Q: The target is acyl carrier protein from Burkholderiales: MTNTIDITETIQATCRELLKLPDLAPGEDFFDRGVSSLTVVELQLRIEEQLSLQVATSKLMAAPSIDGWANAYRDAASAA

The starting antibody Fv, numbered sequentially along each chain, is: VH: QVQLQESGPGLVKPSQTLSLTCSFSGFSTTFYLSIVGWIRQPSGKGLEWLAHIYLRDIILYNPSLKSRLTISKDTSKNQVSLKITSVTAADTAVYFCAHISYDEHAFDYWGQGTLVTVSS VL: DIQMTQSTSSLSASVGDRVTITCRASQSVYGYLNWYQQKPGKAVKLLIYYASSLQSGVPSRFSGSGSGTDYTLTISSLQQEDFATYFCQQHHILPITFGQGTKLEIK

The two are predicted to dock like this:
């Protein structure tokens, strides 16, 4: 058994909790749900602490959804 | 007690690099709250956001100025610096540094501002 | 970019007046709107955050309201120290943008 962190599940859970959107769909744009850009940056900080990964903020803002962020962080994990 | 103070060159010639320093104290620091931003105001005009820097070196730039801006920090000195390259007269402004509150998502404490004039 | 418009650039009023300053966003900002007070030679002060929440230490004569694209700052009974320039600011979508300001002058 490994103690690996599931990137997609961590992102989904953290997004729904921190944005206070428990029904946020994986493809849904955060900003269409009325969140603040500053909260989205706080979300990035929280996720990067949990995953020990880094992604450029501009890349995350270009695809601001659970799926978009999951893809970006999986790419970062593969490059490590 | 939160305090910020800007320092800058006062006068800069066109095409040179403008360097500013923000010295700060009294921050209550958590993972998300060691945040300093830069805002400028040309004479008689509105405020323009330039950049933020976060504790983990996450940096946000205003996209219209990103190619000319560099923000950095020195936490051992409680300082944040901003550089603007290739300045023109359009960069003449009062420059402010300000703290961004995690809980309010607002510029809750500002420095008094420092005037920078770009003149040939 | 979200443009913030304060349709009145200058407003004259007397001590004791009720004053309303307006701010319009080019698209909905979902209440992610702050108000600031600026006086010459002084540090800018945060008054209102999240459209209607009063910052600690700000007098209760200040209030904010609005939703969607339309927001207001109200001073219920103007005091001598309230003559200043007032700015709105949104943080829904980057870049962070400010209104151009409304200067409140003594009549």
């Amino acid at each position: 058994m490994t103690n690996t962190i599931d990137i997609t599940e961590t992102i989904q859970a953290t997004c729904r909790e921190l944005l206070k959107l428990p029904d946020l769909a994986p493809g849904e744009d955060f900003f269409d749900r009325g969140v603040s850009s500053l909260t989205v940056v706080e979300l990035q900080l929280r996720i990067e602490e949990q995953l020990s990964l880094q992604v450029a903020t501009s890349k995350l803002m270009a695809a601001p959804s659970i799926d978009g962020w999951a893809n970006a962080y999986r790419d970062a994990a593969s490059a490590a | 007690q939160v305090q910020l103070q800007e320092s800058g060159p006062g006068l800069v010639k066109p095409s040179q690099t403008l360097s500013l320093t923000c010295s700060f104290s009294g921050f209550s620091t958590t993972f998300y709250l060691s945040i300093v931003g830069w805002i400028r105001q040309p004479s008689g005009k509105g405020l323009e956001w330039l950049a933020h820097i976060y504790l983990r070196d996450i940096i946000l730039y205003n996209p219209s100025l990103k190619s000319r801006l560099t923000i950095s920090k020195d936490t051992s000195k409680n300082q944040v610096s901003l550089k603007i390259t290739s300045v023109t007269a359009a960069d003449t402004a009062v420059y402010f540094c300000a703290h961004i509150s995690y809980d309010e998502h607002a510029f809750d404490y500002w420095g008094q501002g420092t005037l920078v004039t770009v003149s040939s | 970019d979200i443009q913030m418009t304060q349709s009145t650039s200058s407003l004259s009023a007397s001590v004791g007046d009720r004053v309303t300053i307006t701010c319009r966003a080019s698209q909905s900002v979902y209440g992610y709107l702050n108000w600031y007070q600026q006086k010459p030679g002084k540090a800018v002060k945060l008054l209102i955050y999240y459209a209607s929440s009063l910052q600690s230490g700000v007098p209760s004569r200040f209030s904010g309201s609005g939703s969607g694209t339309d927001y207001t700052l109200t001073i219920s009974s103007l005091q001598q120290e309230d003559f200043a320039t007032y700015f709105c600011q949104q943080h829904h979508i980057l870049p962070i943008t400010f209104g151009q300001g409304t200067k409140l002058e003594i009549k």

A: Every structure and binding outcome here is computed rather than measured.

Q: Is the variant with Y to D at heavy position 32 and H to I at light position 92 an improvement over the start?

A: No, it is predicted to bind worse. Heavy Y32 rests on target L45 and hydrogen-bonds to target R46. Light H92 lies against target F31 and G34 and bonds to the backbone of target V35 and S37. Isoleucine cannot make a side-chain hydrogen bond, and aspartate offers little packing surface, but the variant has no reliable pose to show which matters. The start remains the parent.

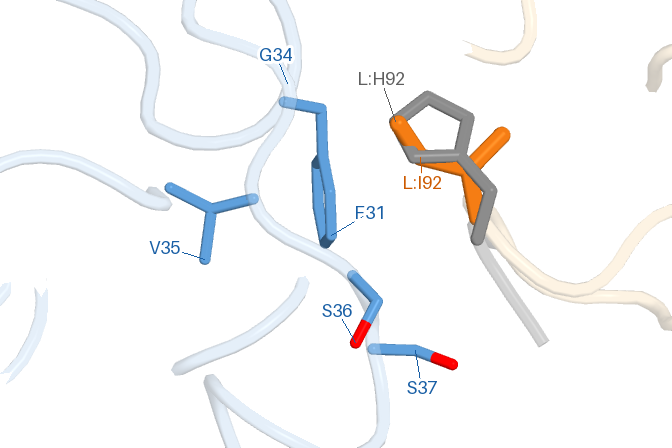
H to I at light position 92 is shown near target F31 and G34 to S37, with the old side chain gray, the new one orange and target residues blue. In every panel, a dashed line is a polar contact in that particular model; the discussion ignores those that don't recur across predictions.

Q: If we introduce Y to L at heavy position 54 and L to D at light position 94, should we expect improvement?

A: No, expect a steep decline. In the parent, heavy Y54 covers target V41 and L45, and light L94 touches target S37. The variant cannot be placed with confidence. Losing a ring over a hydrophobic patch and bringing a charge into the interface are both plausible costs.

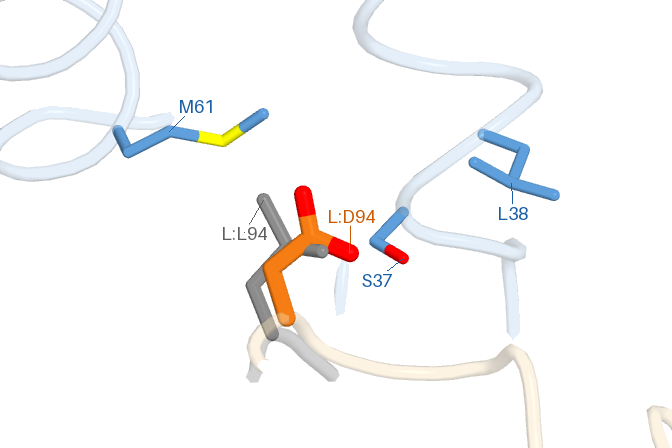
L to D at light position 94 is laid onto the parent's pose beside target S37, L38 and M61.

Q: How does Y to R at light position 32 change binding?

A: It erodes predicted binding. The tyrosine lies along the target's G34, V35 and S36 loop and hydrogen-bonds to the backbone of that glycine. The arginine's contacts are uncertain, but a long, charged side chain probably suits this uncharged stretch poorly.

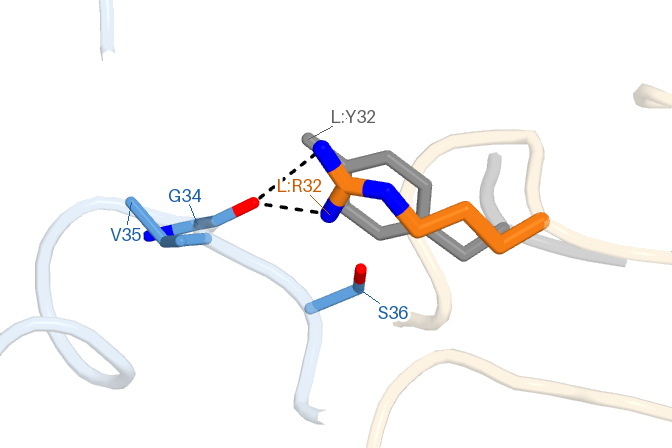
Y to R at light position 32 appears with target G34, V35 and S36.

Q: Does H to Y at heavy position 105, with I to W at light position 93, improve on the parent?

A: No, the prediction is a setback. Heavy H105 sits against target L38 and T39, and light I93 against target F31. Both replacements add bulk, so crowding is possible, though no dependable pose confirms it.

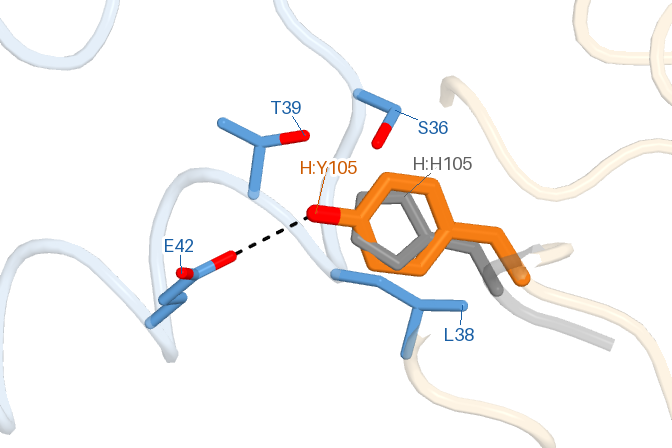
H to Y at heavy position 105 is drawn among target S36, L38, T39 and E42.

Q: Should we expect a gain from Y to F at light position 32 and I to N at light position 93?

A: No, expect no meaningful change, so the parent stays. Light F32 keeps the packing along target G34 to S36 but lacks the hydroxyl that bonds to the backbone. Light N93 only grazes target F31 and S37, whereas isoleucine rests on that phenylalanine. Neither lost interaction seems essential.

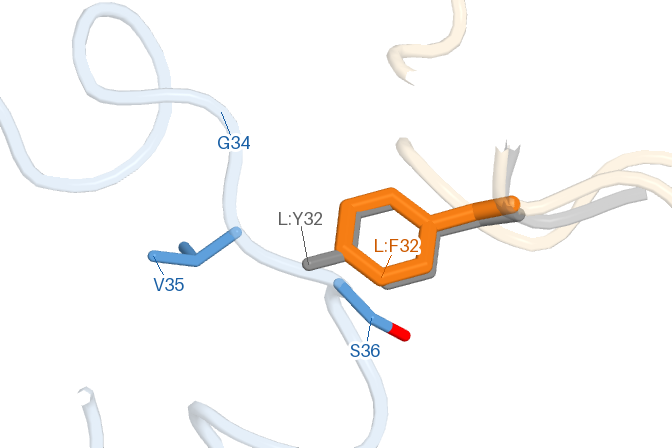
Y to F at light position 32 is shown beside target G34, V35 and S36.

Q: What do Y to H at heavy position 102 and I to F at light position 96 do to binding?

A: They boost it in the prediction, and this variant becomes the parent. Light I96 has no steady target contact, while the larger phenylalanine reaches target L38, a natural hydrophobic partner. Heavy H102 only brushes target E42, which the tyrosine packs against. Elsewhere, light Y30 gains a hydrogen bond to the backbone of target D32, light H91 loses its bonds to target S36, and heavy I58 leaves target Q44. The new packing may explain the gain, but neither replacement is tested alone.

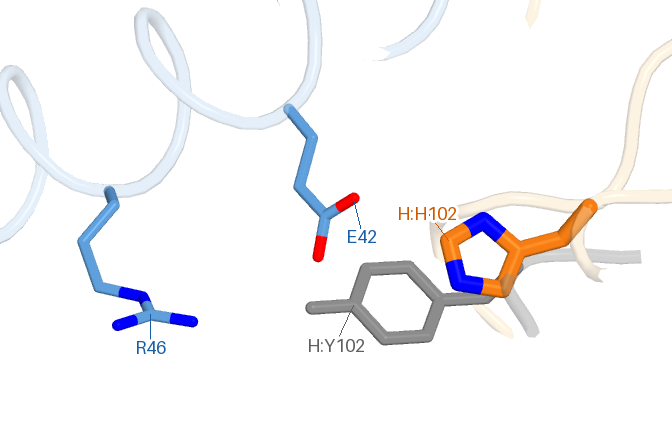
Y to H at heavy position 102 appears with target E42 and R46.

Q: Is L to N at light position 94 an improvement over this parent?

A: No, it is predicted to be on par, and leucine stays. Asparagine trades packing against target S37 for a hydrogen bond to it. That small, polar serine apparently accepts either kind of neutral partner.

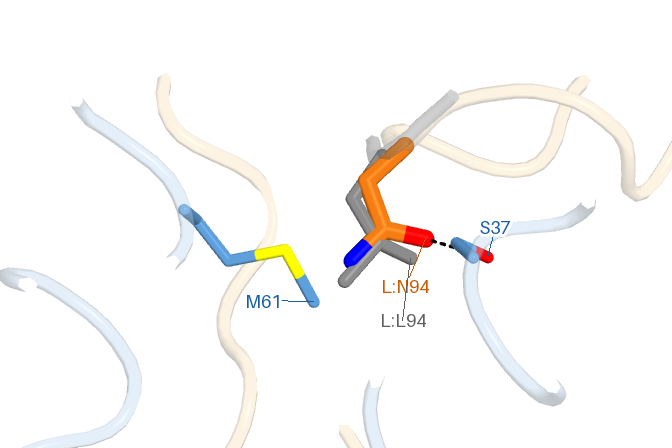
L to N at light position 94 is drawn near target S37 and M61.

Q: If we introduce L to H at heavy position 60 and Y to V at light position 32, should the binder improve?

A: Yes, improvement is expected, and both replacements carry forward. Light V32 touches only target S36, giving up the tyrosine's contacts with target G34 and V35. Heavy H60 skims target V41 and T57, whereas leucine rests on that threonine. Meanwhile, light H91 gains hydrogen bonds to target S36 and S37, although light Y30 loses its bond to target D32 and light L94 its packing against target S37. The smaller valine may let the target's serines settle against light H91.

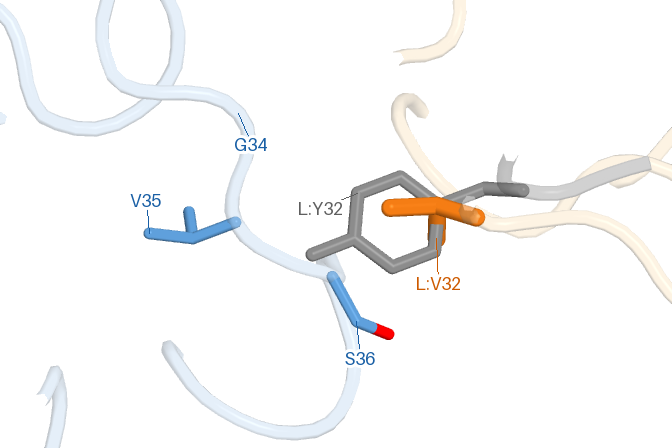
Y to V at light position 32 is shown with target G34, V35 and S36.

Q: How do R to M at heavy position 56 and H to T at light position 91 affect binding?

A: They sharply erode predicted binding. Heavy M56 touches target L45, as the arginine does. Light T91, however, hardly reaches target S36, and the histidine's hydrogen bonds to target S36 and S37 disappear. Heavy H102 gains contacts with target L38 and E42, but heavy I58, light V32 and light H92 each lose an interaction. The broken serine network is the likelier cause, though this step does not isolate it.

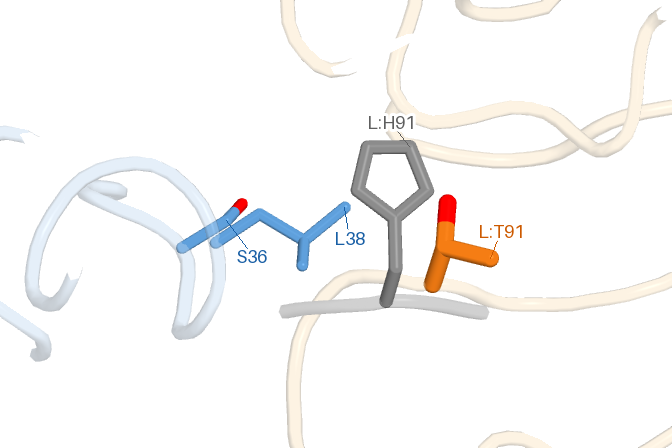
H to T at light position 91 appears beside target S36 and L38.

Q: Is V to Y at light position 32 an improvement over the parent?

A: No, it is a large predicted setback. Both side chains touch target S36, but with tyrosine, light H91 loses its bonds to that serine and heavy H105 loses target T39. New contacts from heavy H102 to target L38 and E42 do not compensate. This lone reversal shows that valine matters in this parent, perhaps by leaving room for light H91 to bond.

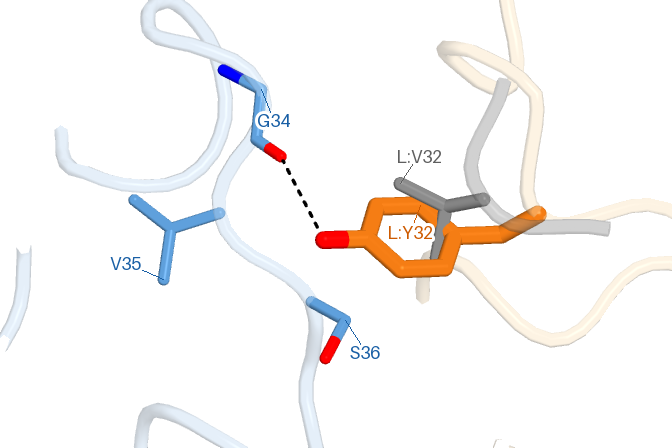
V to Y at light position 32 is drawn with target G34, V35 and S36.

Q: Should we expect improvement from H to M at heavy position 52 and H to L at light position 91?

A: No, expect a large decline. Heavy M52 packs against target L38, which the histidine only grazes, and light L91 packs there too. But the hydrogen bonds from light H91 to target S36 and S37 are gone. Extra hydrophobic contact seems a poor substitute for them, although the methionine may share the blame.

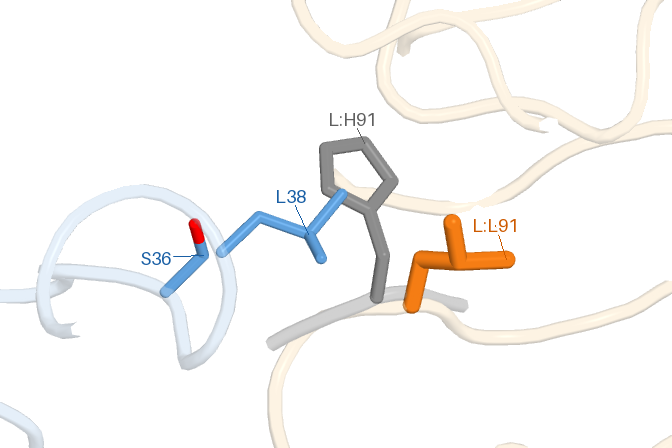
H to L at light position 91 is shown near target S36 and L38.

Q: What happens to binding with Y to W at heavy position 54 and I to L at heavy position 58?

A: It is predicted to fall steeply. Both parent residues press on target V41 and L45, along one face of a helix, and the variant has no trustworthy pose. Since both replacements are hydrophobic, this patch may be selective about shape.

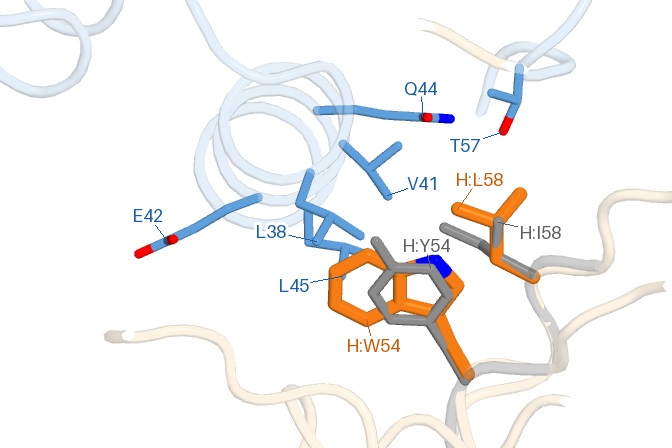
Y to W at heavy position 54 and I to L at heavy position 58 are laid onto the parent's pose near target V41, Q44 and L45.

Q: Does H to Q at heavy position 105, with V to L at light position 32, improve on the parent?

A: No, it is modelled as far worse. Heavy H105 meets target L38 and T39, and light V32 meets target S36. Glutamine lacks the flat ring and leucine reaches farther than valine, but without a reliable pose the cause stays open.

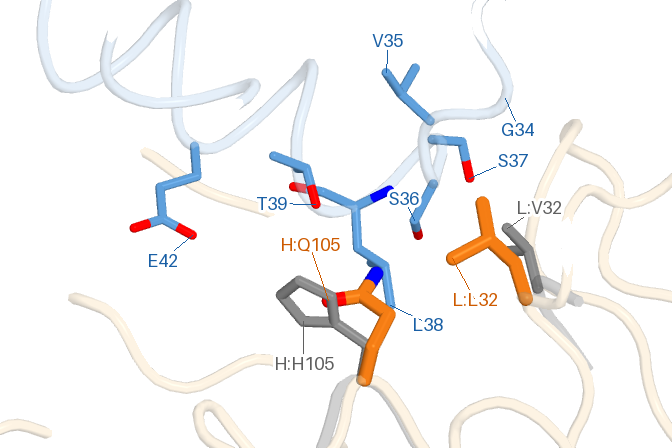
H to Q at heavy position 105 and V to L at light position 32 are laid onto the parent's pose beside target G34 to T39 and E42.

Q: If we introduce L to K at heavy position 33, should the binder improve?

A: No, expect a decline. Leucine lies against target E42. Lysine might seem a good partner for that acid, yet it makes no steady target contact. Heavy I100 and H102 pick up packing against target L38 and E42 respectively, apparently too little to offset the loss.

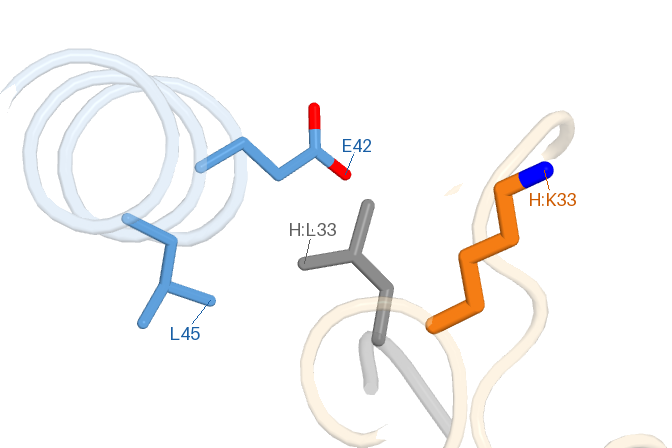
L to K at heavy position 33 appears with target E42 and L45.

Q: How does H to L at heavy position 60 change binding?

A: It boosts predicted binding, and the replacement is kept. Leucine settles against target T57, which histidine only skims, plausibly because it suits the threonine's methyl group. Heavy I100 also gains contact with target L38, and light L94 with target S37. The earlier paired gain therefore seems to come from light V32, despite heavy H60.

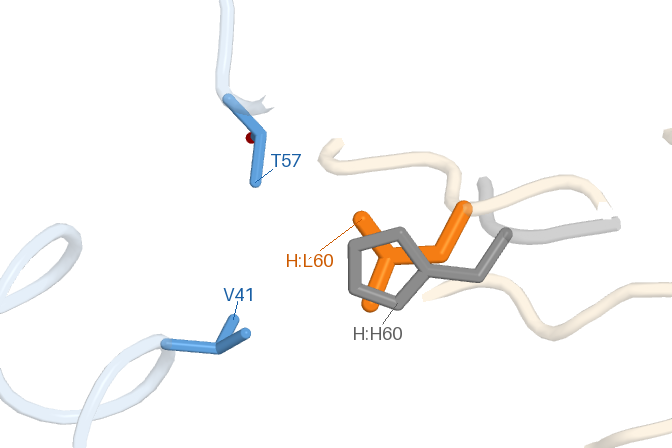
H to L at heavy position 60 is drawn near target V41 and T57.

Q: Which design is best overall?

A: This one, predicted to bind far better than the start. It carries Y to H at heavy position 102, Y to V at light position 32 and I to F at light position 96: VH: QVQLQESGPGLVKPSQTLSLTCSFSGFSTTFYLSIVGWIRQPSGKGLEWLAHIYLRDIILYNPSLKSRLTISKDTSKNQVSLKITSVTAADTAVYFCAHISHDEHAFDYWGQGTLVTVSS VL: DIQMTQSTSSLSASVGDRVTITCRASQSVYGVLNWYQQKPGKAVKLLIYYASSLQSGVPSRFSGSGSGTDYTLTISSLQQEDFATYFCQQHHILPFTFGQGTKLEIK

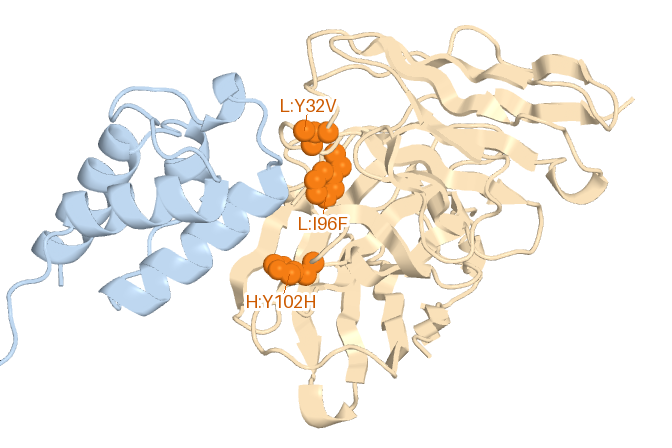
The whole final complex shows the target in pale blue and the binder in pale orange, with side chains that differ from the start as orange spheres.

Q: What does this target want from a binder?

A: The predictions favor histidines at light positions 91 and 92, hydrogen-bonding to target F31, V35, S36 and S37, with a compact valine at light position 32. They favor packing around target L38 from light F96 and heavy I100 and H105, while heavy H102 and H105 hydrogen-bond to target E42. Heavy Y32, Y54 and I58 supply aromatic and branched surfaces around target L45, and leucine is preferred at heavy positions 33 and 60.

Light positions 93 and 94 appear to tolerate asparagine. The predictions argue against replacing light H91, reshaping heavy positions 54 and 58 together, or swapping heavy H105, though that evidence comes from paired replacements. Every variant that introduces a charged side chain also fares worse.